# Interface mutations in a minibinder against ATP:cob(I)alamin adenosyltransferase

The target is ATP:cob(I)alamin adenosyltransferase from a mine drainage metagenome.

Target sequence: MVMGHRLSRIYTRTGDDGTTGLGNGQRVAKTDPCVEAYGTIDELNSVLGWVRAQAIPPGIDQVLKGIQHALFDLGGEIATPGLPPLIRASMVRDLEETIDRFNAGLPALAEFILPGGGPGSAALHLARTVCRRAERALCHLGKSCPPDALRYLNRLSDLLFVMARVALKAEGGAEELWAHTRGTPPRPP

Starting binder sequence: SEEEDEELKRELEEEALEAIEEKDDVEVIQIRAHIFRDEDGNKTVYVIAKGANGDIYLVKYKFKKN

The two are predicted to dock like this:
């Protein structure tokens, strides 16, 4: 057995009183905005794990793996007041460059789309919306919110959108356009 | 060197994991070390861990420039 990694004791009953421990040793209510924020980031990270379980392009998979590591770091930063910043401006720029790279191969969108169209694309759209909720959770921290962590989540939601488009194309699917005038039948040839 | 830093991170992750699990009676499910250097060349390593109970733990190691 590898020293230092054992999962034989999963529960401890700590927190049954509605509290949890932050990285600085402080116990707070589970409803504390910090706890809500890092819990939503953890949820996002779990959804990304689910995305990676789909048949997605290897190029997307590799990028998401790096993002999952960054989200663990982001959660730790949120949960540990006083920690030097772990999410840096360069990481936000890396996301921007990645967006541009994936977007370069996509046709321009002239209309809104319905999220979905394939397993990978649908999962990425779910991840996108959870990411936006995580961003709102960071906003609730107010002046305590690390600015690059917020920028990172904002940019990540854009990347997930672009990735969902790339994944749908790789799945052989087509984007379903949102119909402004619901109920209008398509014209016959 | 980057190789020395990666080995130090791995060693401190293992040490911090053992300390957290023994002291706090919790199984660690995620752990990562981060190295920061000040202008004098001193290193501080922060090891952040997530327990199976959802709590976050921090262990800090300080090293003077050698």
């Amino acid at each position: 057995m590898v020293m230092g990694h054992r999962l034989s004791r999963i529960y401890t009953r700590t927190g049954d009183d509605g509290t949890t421990g932050l990285g600085n040793g402080q116990r707070v209510a589970k409803t504390d905005p910090c706890v809500e924020a890092y819990g939503t980031i953890d949820e996002l990270n779990s959804v990304l794990g689910w995305v990676r379980a789909q048949a997605i392009p290897p190029g997307i998979d590799q990028v998401l793996k790096g993002i999952q590591h960054a989200l663990f770091d982001l959660g730790g930063e949120i949960a540990t007041p006083g920690l030097p910043p772990l999410i840096r401006a360069s990481m936000v720029r890396d996301l921007e460059e990645t967006i541009d790279r994936f977007n370069a191969g996509l046709p321009a969108l002239a209309e809104f789309i319905l999220p979905g169209g394939g397993p990978g694309s649908a999962a990425l759209h779910l991840a996108r919306t959870v990411c936006r909720r995580a961003e709102r959770a960071l906003c609730h921290l107010g002046k305590s919110c690390p600015p690059d962590a917020l920028r990172y989540l904002n940019r990540l939601s854009d990347l997930l959108f672009v990735m969902a488009r790339v994944a749908l194309k790789a799945e052989g699917g087509a984007e379903e356009l949102w119909a402004h005038t619901r109920g209008t039948p398509p014209r016959p040839p | 060197s980057e190789e020395e830093d990666e080995e130090l991170k791995r060693e401190l992750e293992e040490e911090a994991l053992e300390a957290i699990e023994e002291k706090d009676d919790v199984e660690v499910i995620q752990i990562r070390a981060h190295i920061f250097r000040d202008e004098d060349g001193n290193k501080t390593v922060y090891v952040i861990a997530k327990g199976a109970n959802g709590d976050i733990y921090l262990v800090k190691y300080k090293f003077k420039k050698n």

All structures and binding effects described here are computed predictions, not experimental measurements.

## E27->D, G54->I and I56->V

In the starting binder, the first parent, E27 rests against target R6 and G54 grazes target T20 and Y38. Binder I56 contacts target G23, Y38 and A79 and shares a backbone hydrogen bond with G21. When the three mutations are introduced, predicted binding holds steady, and the parent is kept. V56 preserves the isoleucine's contacts, while D27 hydrogen-bonds to the target backbone from L7 to R9 without evident net benefit.

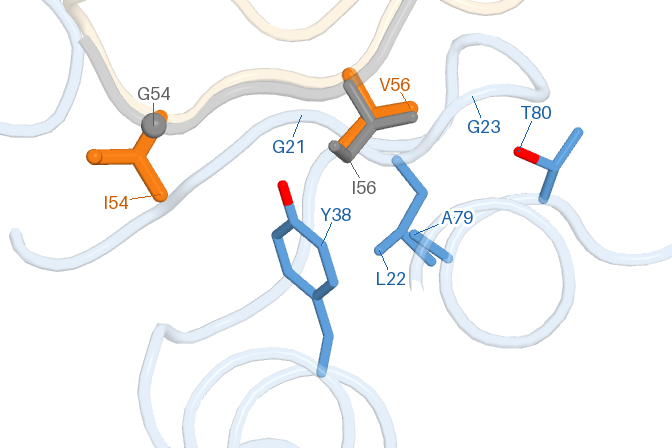
Binder I56->V and G54->I, with old side chains gray, new ones orange, and target residues, including G21, Y38 and A79, blue. The close-ups each come from a single predicted structure, whose polar contacts are dashed; the text counts only contacts that most of the models share.

## I29->V, R32->E and I56->F

This mutant changes I56 together with I29, which has no lasting target contact, and R32, which touches target H69 and F72 and forms a salt bridge with D73. Predicted affinity is maintained, and the parent stays. E32 retains only target F72; F56 loses the backbone bond but reaches target G75 and G76. Added aromatic packing may offset the lost polar interactions.

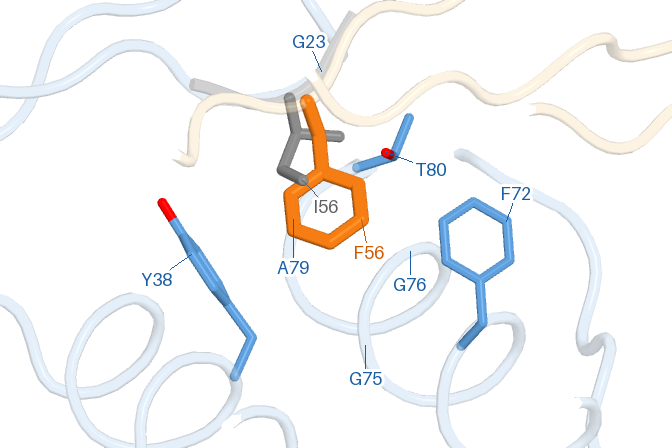
Binder I56->F with target Y38, G75, G76 and A79.

## Q30->K

Binder Q30, on the first strand, lies against target F72. The lysine mutant is predicted to bind no differently from the parent and is not adopted. K30 also meets F72, probably through its aliphatic stem, although binder R32 loses target H69.

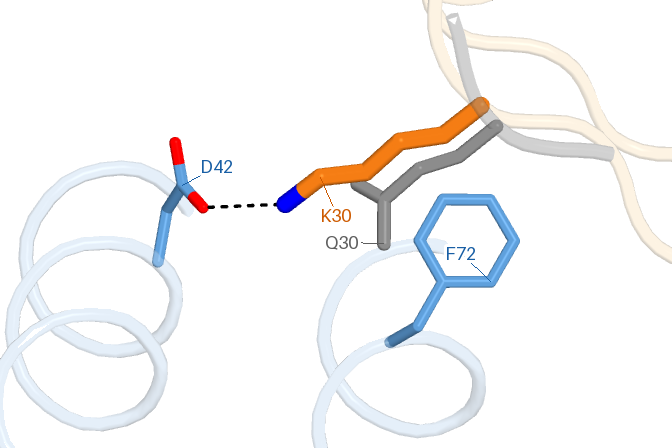
Binder Q30->K with target D42 and F72.

## E15->A, L17->I and K60->E

Binder E15 and L17, in the helix, and K60, on the third strand, make no consistent target contact. When the mutations are modeled, the complex is essentially unaffected, so the parent remains. The replacements also stay off the target, which probably explains their neutrality.

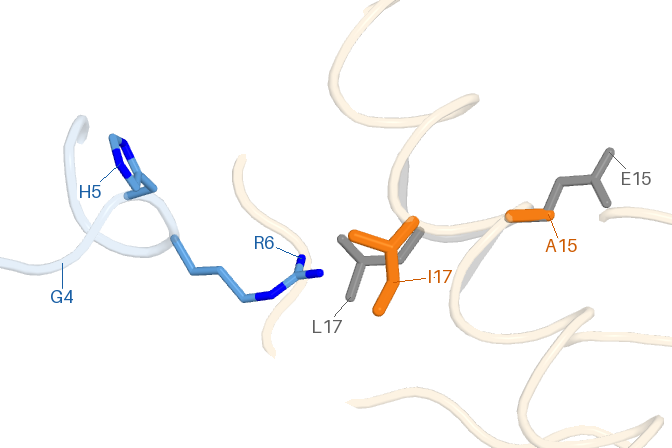
Binder L17->I and E15->A with target G4, H5 and R6.

## E18->D, Q30->R and L58->W

Binder Q30 contacts target F72, and L58, on the third strand, contacts target T80; helical E18 has no regular partner. With these mutations, predicted binding declines, and they are dropped. The mutant cannot be placed reliably on the target. Tryptophan may be too bulky at position 58, but its effect is not isolated.

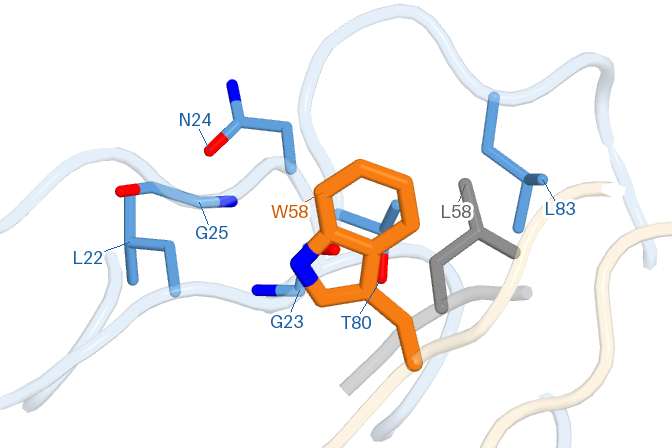
Binder L58->W with target G23, T80 and L83.

## G54->S

Binder G54, at the start of the third strand, only brushes target T20 and Y38. Computed affinity is maintained with serine, and the parent is retained. S54 is equally peripheral, and the loss of binder E27's contact with target R6 appears to cost little.

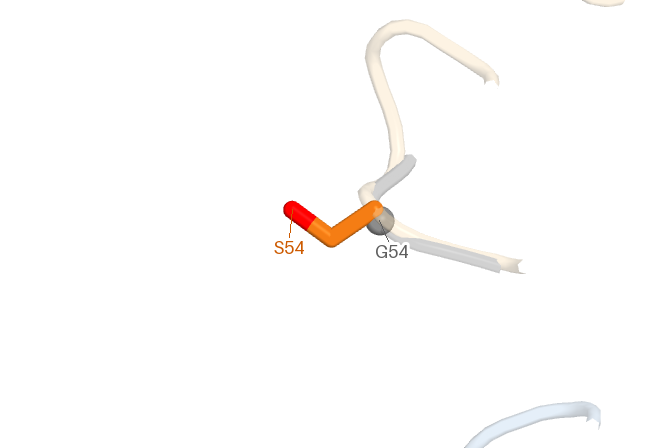
Binder G54->S, with no target residue near enough to be drawn.

## E27->L, D55->E and L58->A

Binder E27 and L58 touch target R6 and T80, respectively, while D55 hydrogen-bonds to target T20 and G21 and pairs with the charge of R27. This mutant is predicted to be a stronger binder and becomes the parent.

E55 keeps the salt bridge and lies against target T20, whereas L27 makes only glancing contacts. Binder A58 and I56 now form backbone hydrogen bonds with target G23, and I56 releases G21. A smaller residue at 58 and a longer acid at 55 may let the strand settle closer to the target backbone, though no mutation can be credited alone.

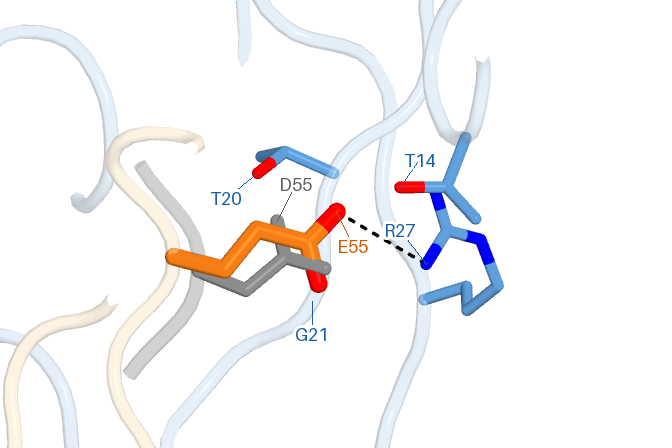
Binder D55->E with target T14, T20, G21 and R27.

## H34->M, I48->L and N53->Y

Binder H34 hydrogen-bonds to target D73 and touches L86. On the binder's second strand, I48 meets target L83, while loop residue N53 skims target T12 and T14. When the mutations are modeled, the complex is destabilized, and the parent stands. No dependable bound arrangement emerges. Methionine cannot reproduce histidine's hydrogen bond, which is one possible cause.

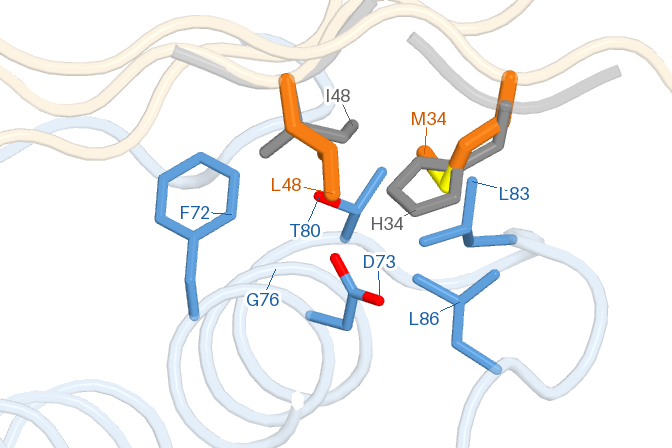
Binder I48->L and H34->M with target D73, L83 and L86.

## D25->F, V28->W and I56->Q

Binder D25 forms a salt bridge with target R9, the V28 backbone bonds to target R6, and I56 sits against target G23, Y38 and A79. When these mutations enter the parent, predicted binding declines sharply, and they are discarded. The pose is too uncertain to assign contacts. A polar amide at a largely nonpolar site, or bulky aromatics in the loop, could be responsible.

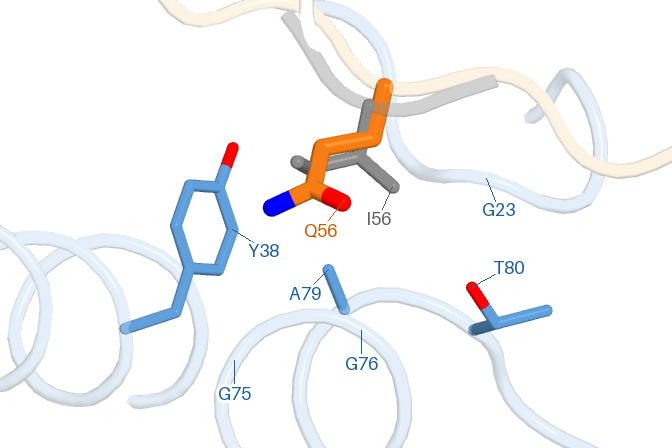
Binder I56->Q with target G23, Y38 and A79.

## I56->W

Here binder I56, with those same contacts, is replaced on its own. Predicted affinity improves greatly, and the mutant becomes the parent.

W56 spans target Y38, F72, G75, G76 and A79, and its backbone bond returns from target G23 to G21. Binder I48 also gains target F72, and N53 hydrogen-bonds to target T12. Glycine and alanine leave room on a helix surface, and the broad indole plausibly fills this hollow more completely than the smaller residues tried here.

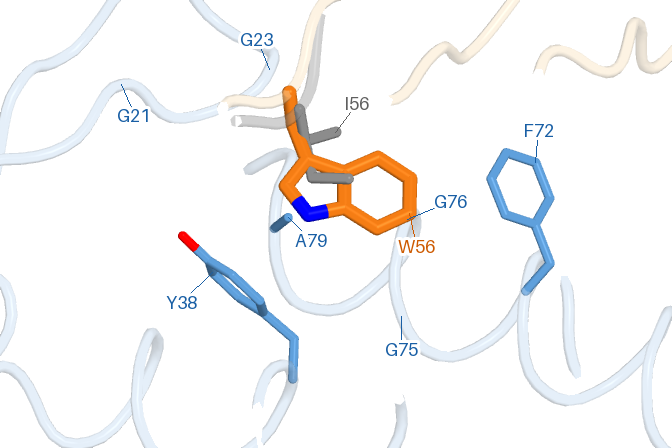
Binder I56->W with target Y38, F72, G75, G76 and A79.

## L17->M, R32->S and K50->R

In this parent, L17 touches target R6, R32 contacts target F72 and pairs with D73, and K50 forms a salt bridge with target D42. The mutant is expected to bind more strongly and is carried forward as the parent.

S32 hydrogen-bonds to target D73 and still meets F72, R50 keeps the bridge to target D42, and M17 disengages. Binder I48 gains target G76, and W56 gains target L22. Compact serine may allow closer packing, although arginine at 50 could also contribute.

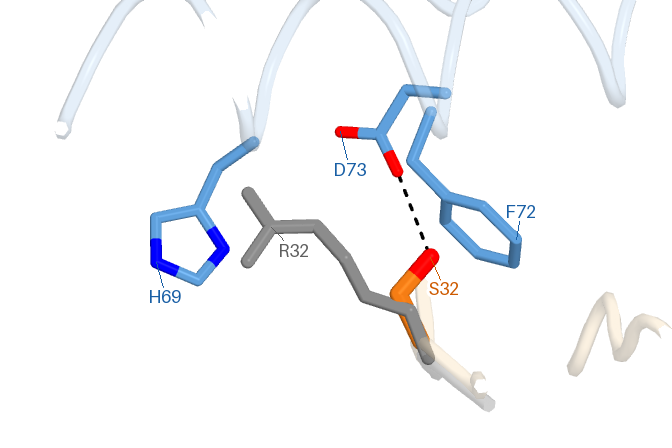
Binder R32->S with target H69, F72 and D73.

## Q30->K alongside S32

Binder Q30 still leans on target F72. When lysine is modeled in this background, the complex is about as stable as before, and glutamine stays. K30 keeps the contact but forms no salt bridge, suggesting that its charge adds little. Binder N53 gains a hydrogen bond to target T14 without apparent advantage.

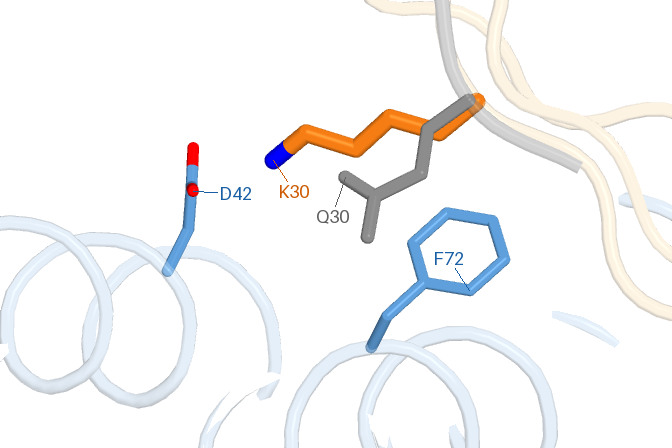
Binder Q30->K with target D42 and F72.

## I48->V, E55->S and Y57->M

Binder I48 contacts target F72, G76 and L83, and Y57 grazes target G23. Binder E55 hydrogen-bonds to target T14, lies along T20 and G21, and pairs with R27. On introducing the mutations, predicted binding falls steeply, so the parent is kept.

V48 retains only target L83 and S55 only target G21, while M17 remains marginal. Reduced hydrophobic packing and the missing salt bridge are both plausible causes.

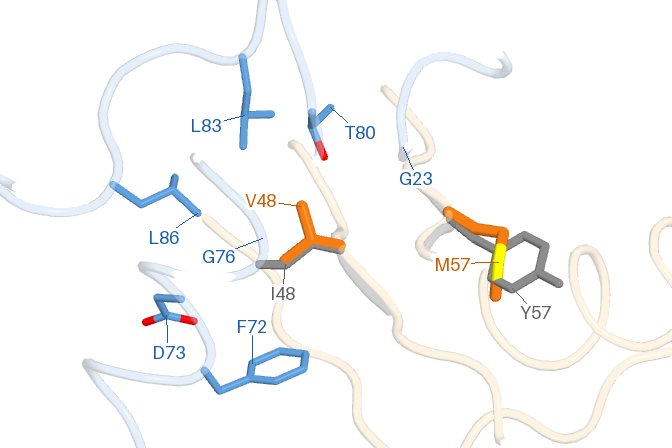
Binder I48->V and Y57->M with target G23, F72, G76 and L83.

## E18->K

This mutation reverses the charge of binder E18, a helix residue without persistent target contact. Predicted affinity is maintained, and the parent is unchanged. K18 finds no steady partner either, so charge here seems unimportant.

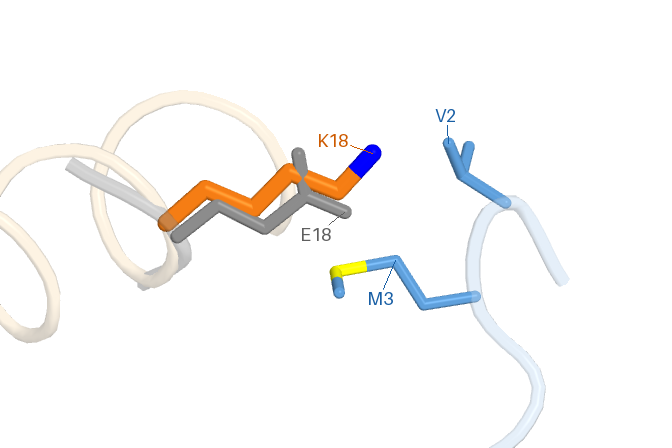
Binder E18->K with target V2 and M3.

## D25->E

Binder loop residue D25 now only skirts target R9 and T12. The glutamate mutant is predicted to bind much like the parent and is not retained. E25 lightly touches target L7 and T12, apparently gaining nothing from its extra length.

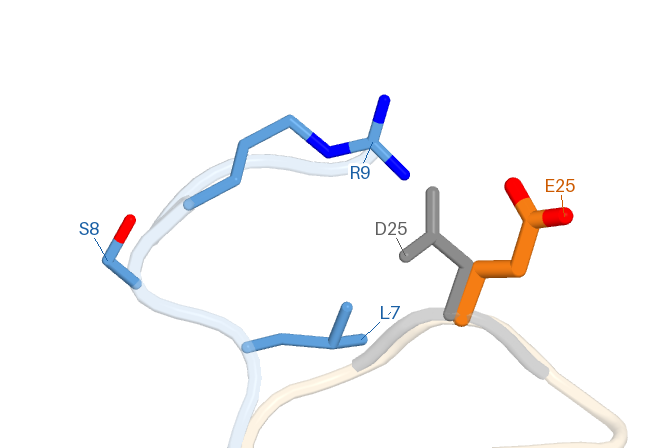
Binder D25->E with target L7, S8 and R9.

## I35->L, E55->R and A58->G

Binder I35 brushes target R88, E55 pairs with target R27, and A58 both touches and shares a backbone bond with target G23. When the mutations are modeled, the complex is strongly destabilized, and they are rejected.

R55 places positive charge beside target R27, G58 keeps only its backbone bond, and L35 has no stable contact. Binder W56 loses its bond to target G21 and its contact with L22. Charge repulsion is a likely contributor, perhaps compounded by glycine loosening the strand.

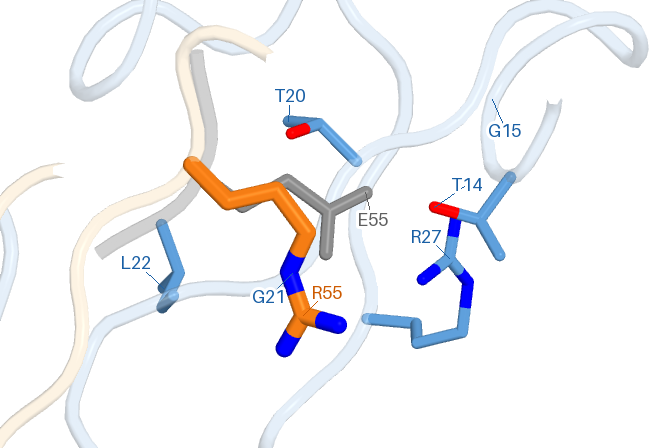
Binder E55->R with target T14, T20, G21 and R27.

## The resulting design and the target's preferences

The best design carries L17->M, E27->L, R32->S, K50->R, D55->E, I56->W and L58->A, and is predicted to bind far better than the starting binder.

Final binder sequence: SEEEDEELKRELEEEAMEAIEEKDDVLVIQISAHIFRDEDGNKTVYVIARGANGEWYAVKYKFKKN

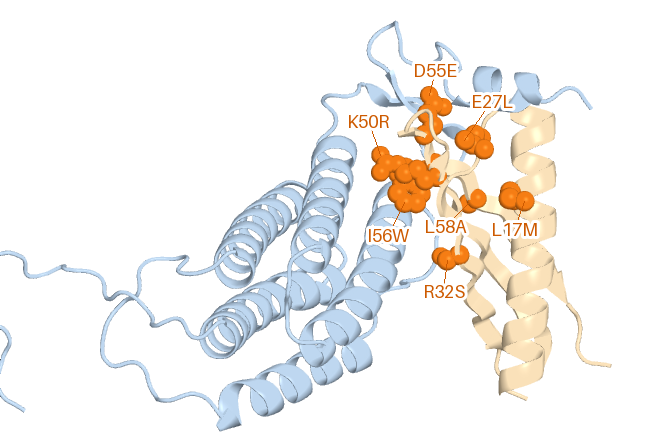
The final complex, with the target pale blue, the binder pale orange and side chains that differ from the start as orange spheres.

The predictions favor a binder whose third strand hydrogen-bonds to the target backbone at G21 and G23 and presents tryptophan at position 56 to the surface formed by target Y38, F72, G75, G76 and A79. This is the only gain traced to a single mutation. Combined mutations suggest that binder position 55 needs an acid facing target R27, and that alanine suits position 58.

On the other strands, the favored binder places I48 against target F72, G76 and L83, a positive residue at 50 opposite target D42, and hydrogen-bond donors S32 and H34 beside target D73. Binder F36 and Y46 cover the nonpolar target residues L83, P84 and L86, although neither is tested by mutation.

The predictions disfavor mutants that remove or reverse the binder's charge at 55, put glutamine at 56, place tryptophan or glycine at 58, or replace I48 or H34, with the caveat that each change comes with others. The substitutions tested alone at binder positions 18, 25, 30 and 54 make little predicted difference.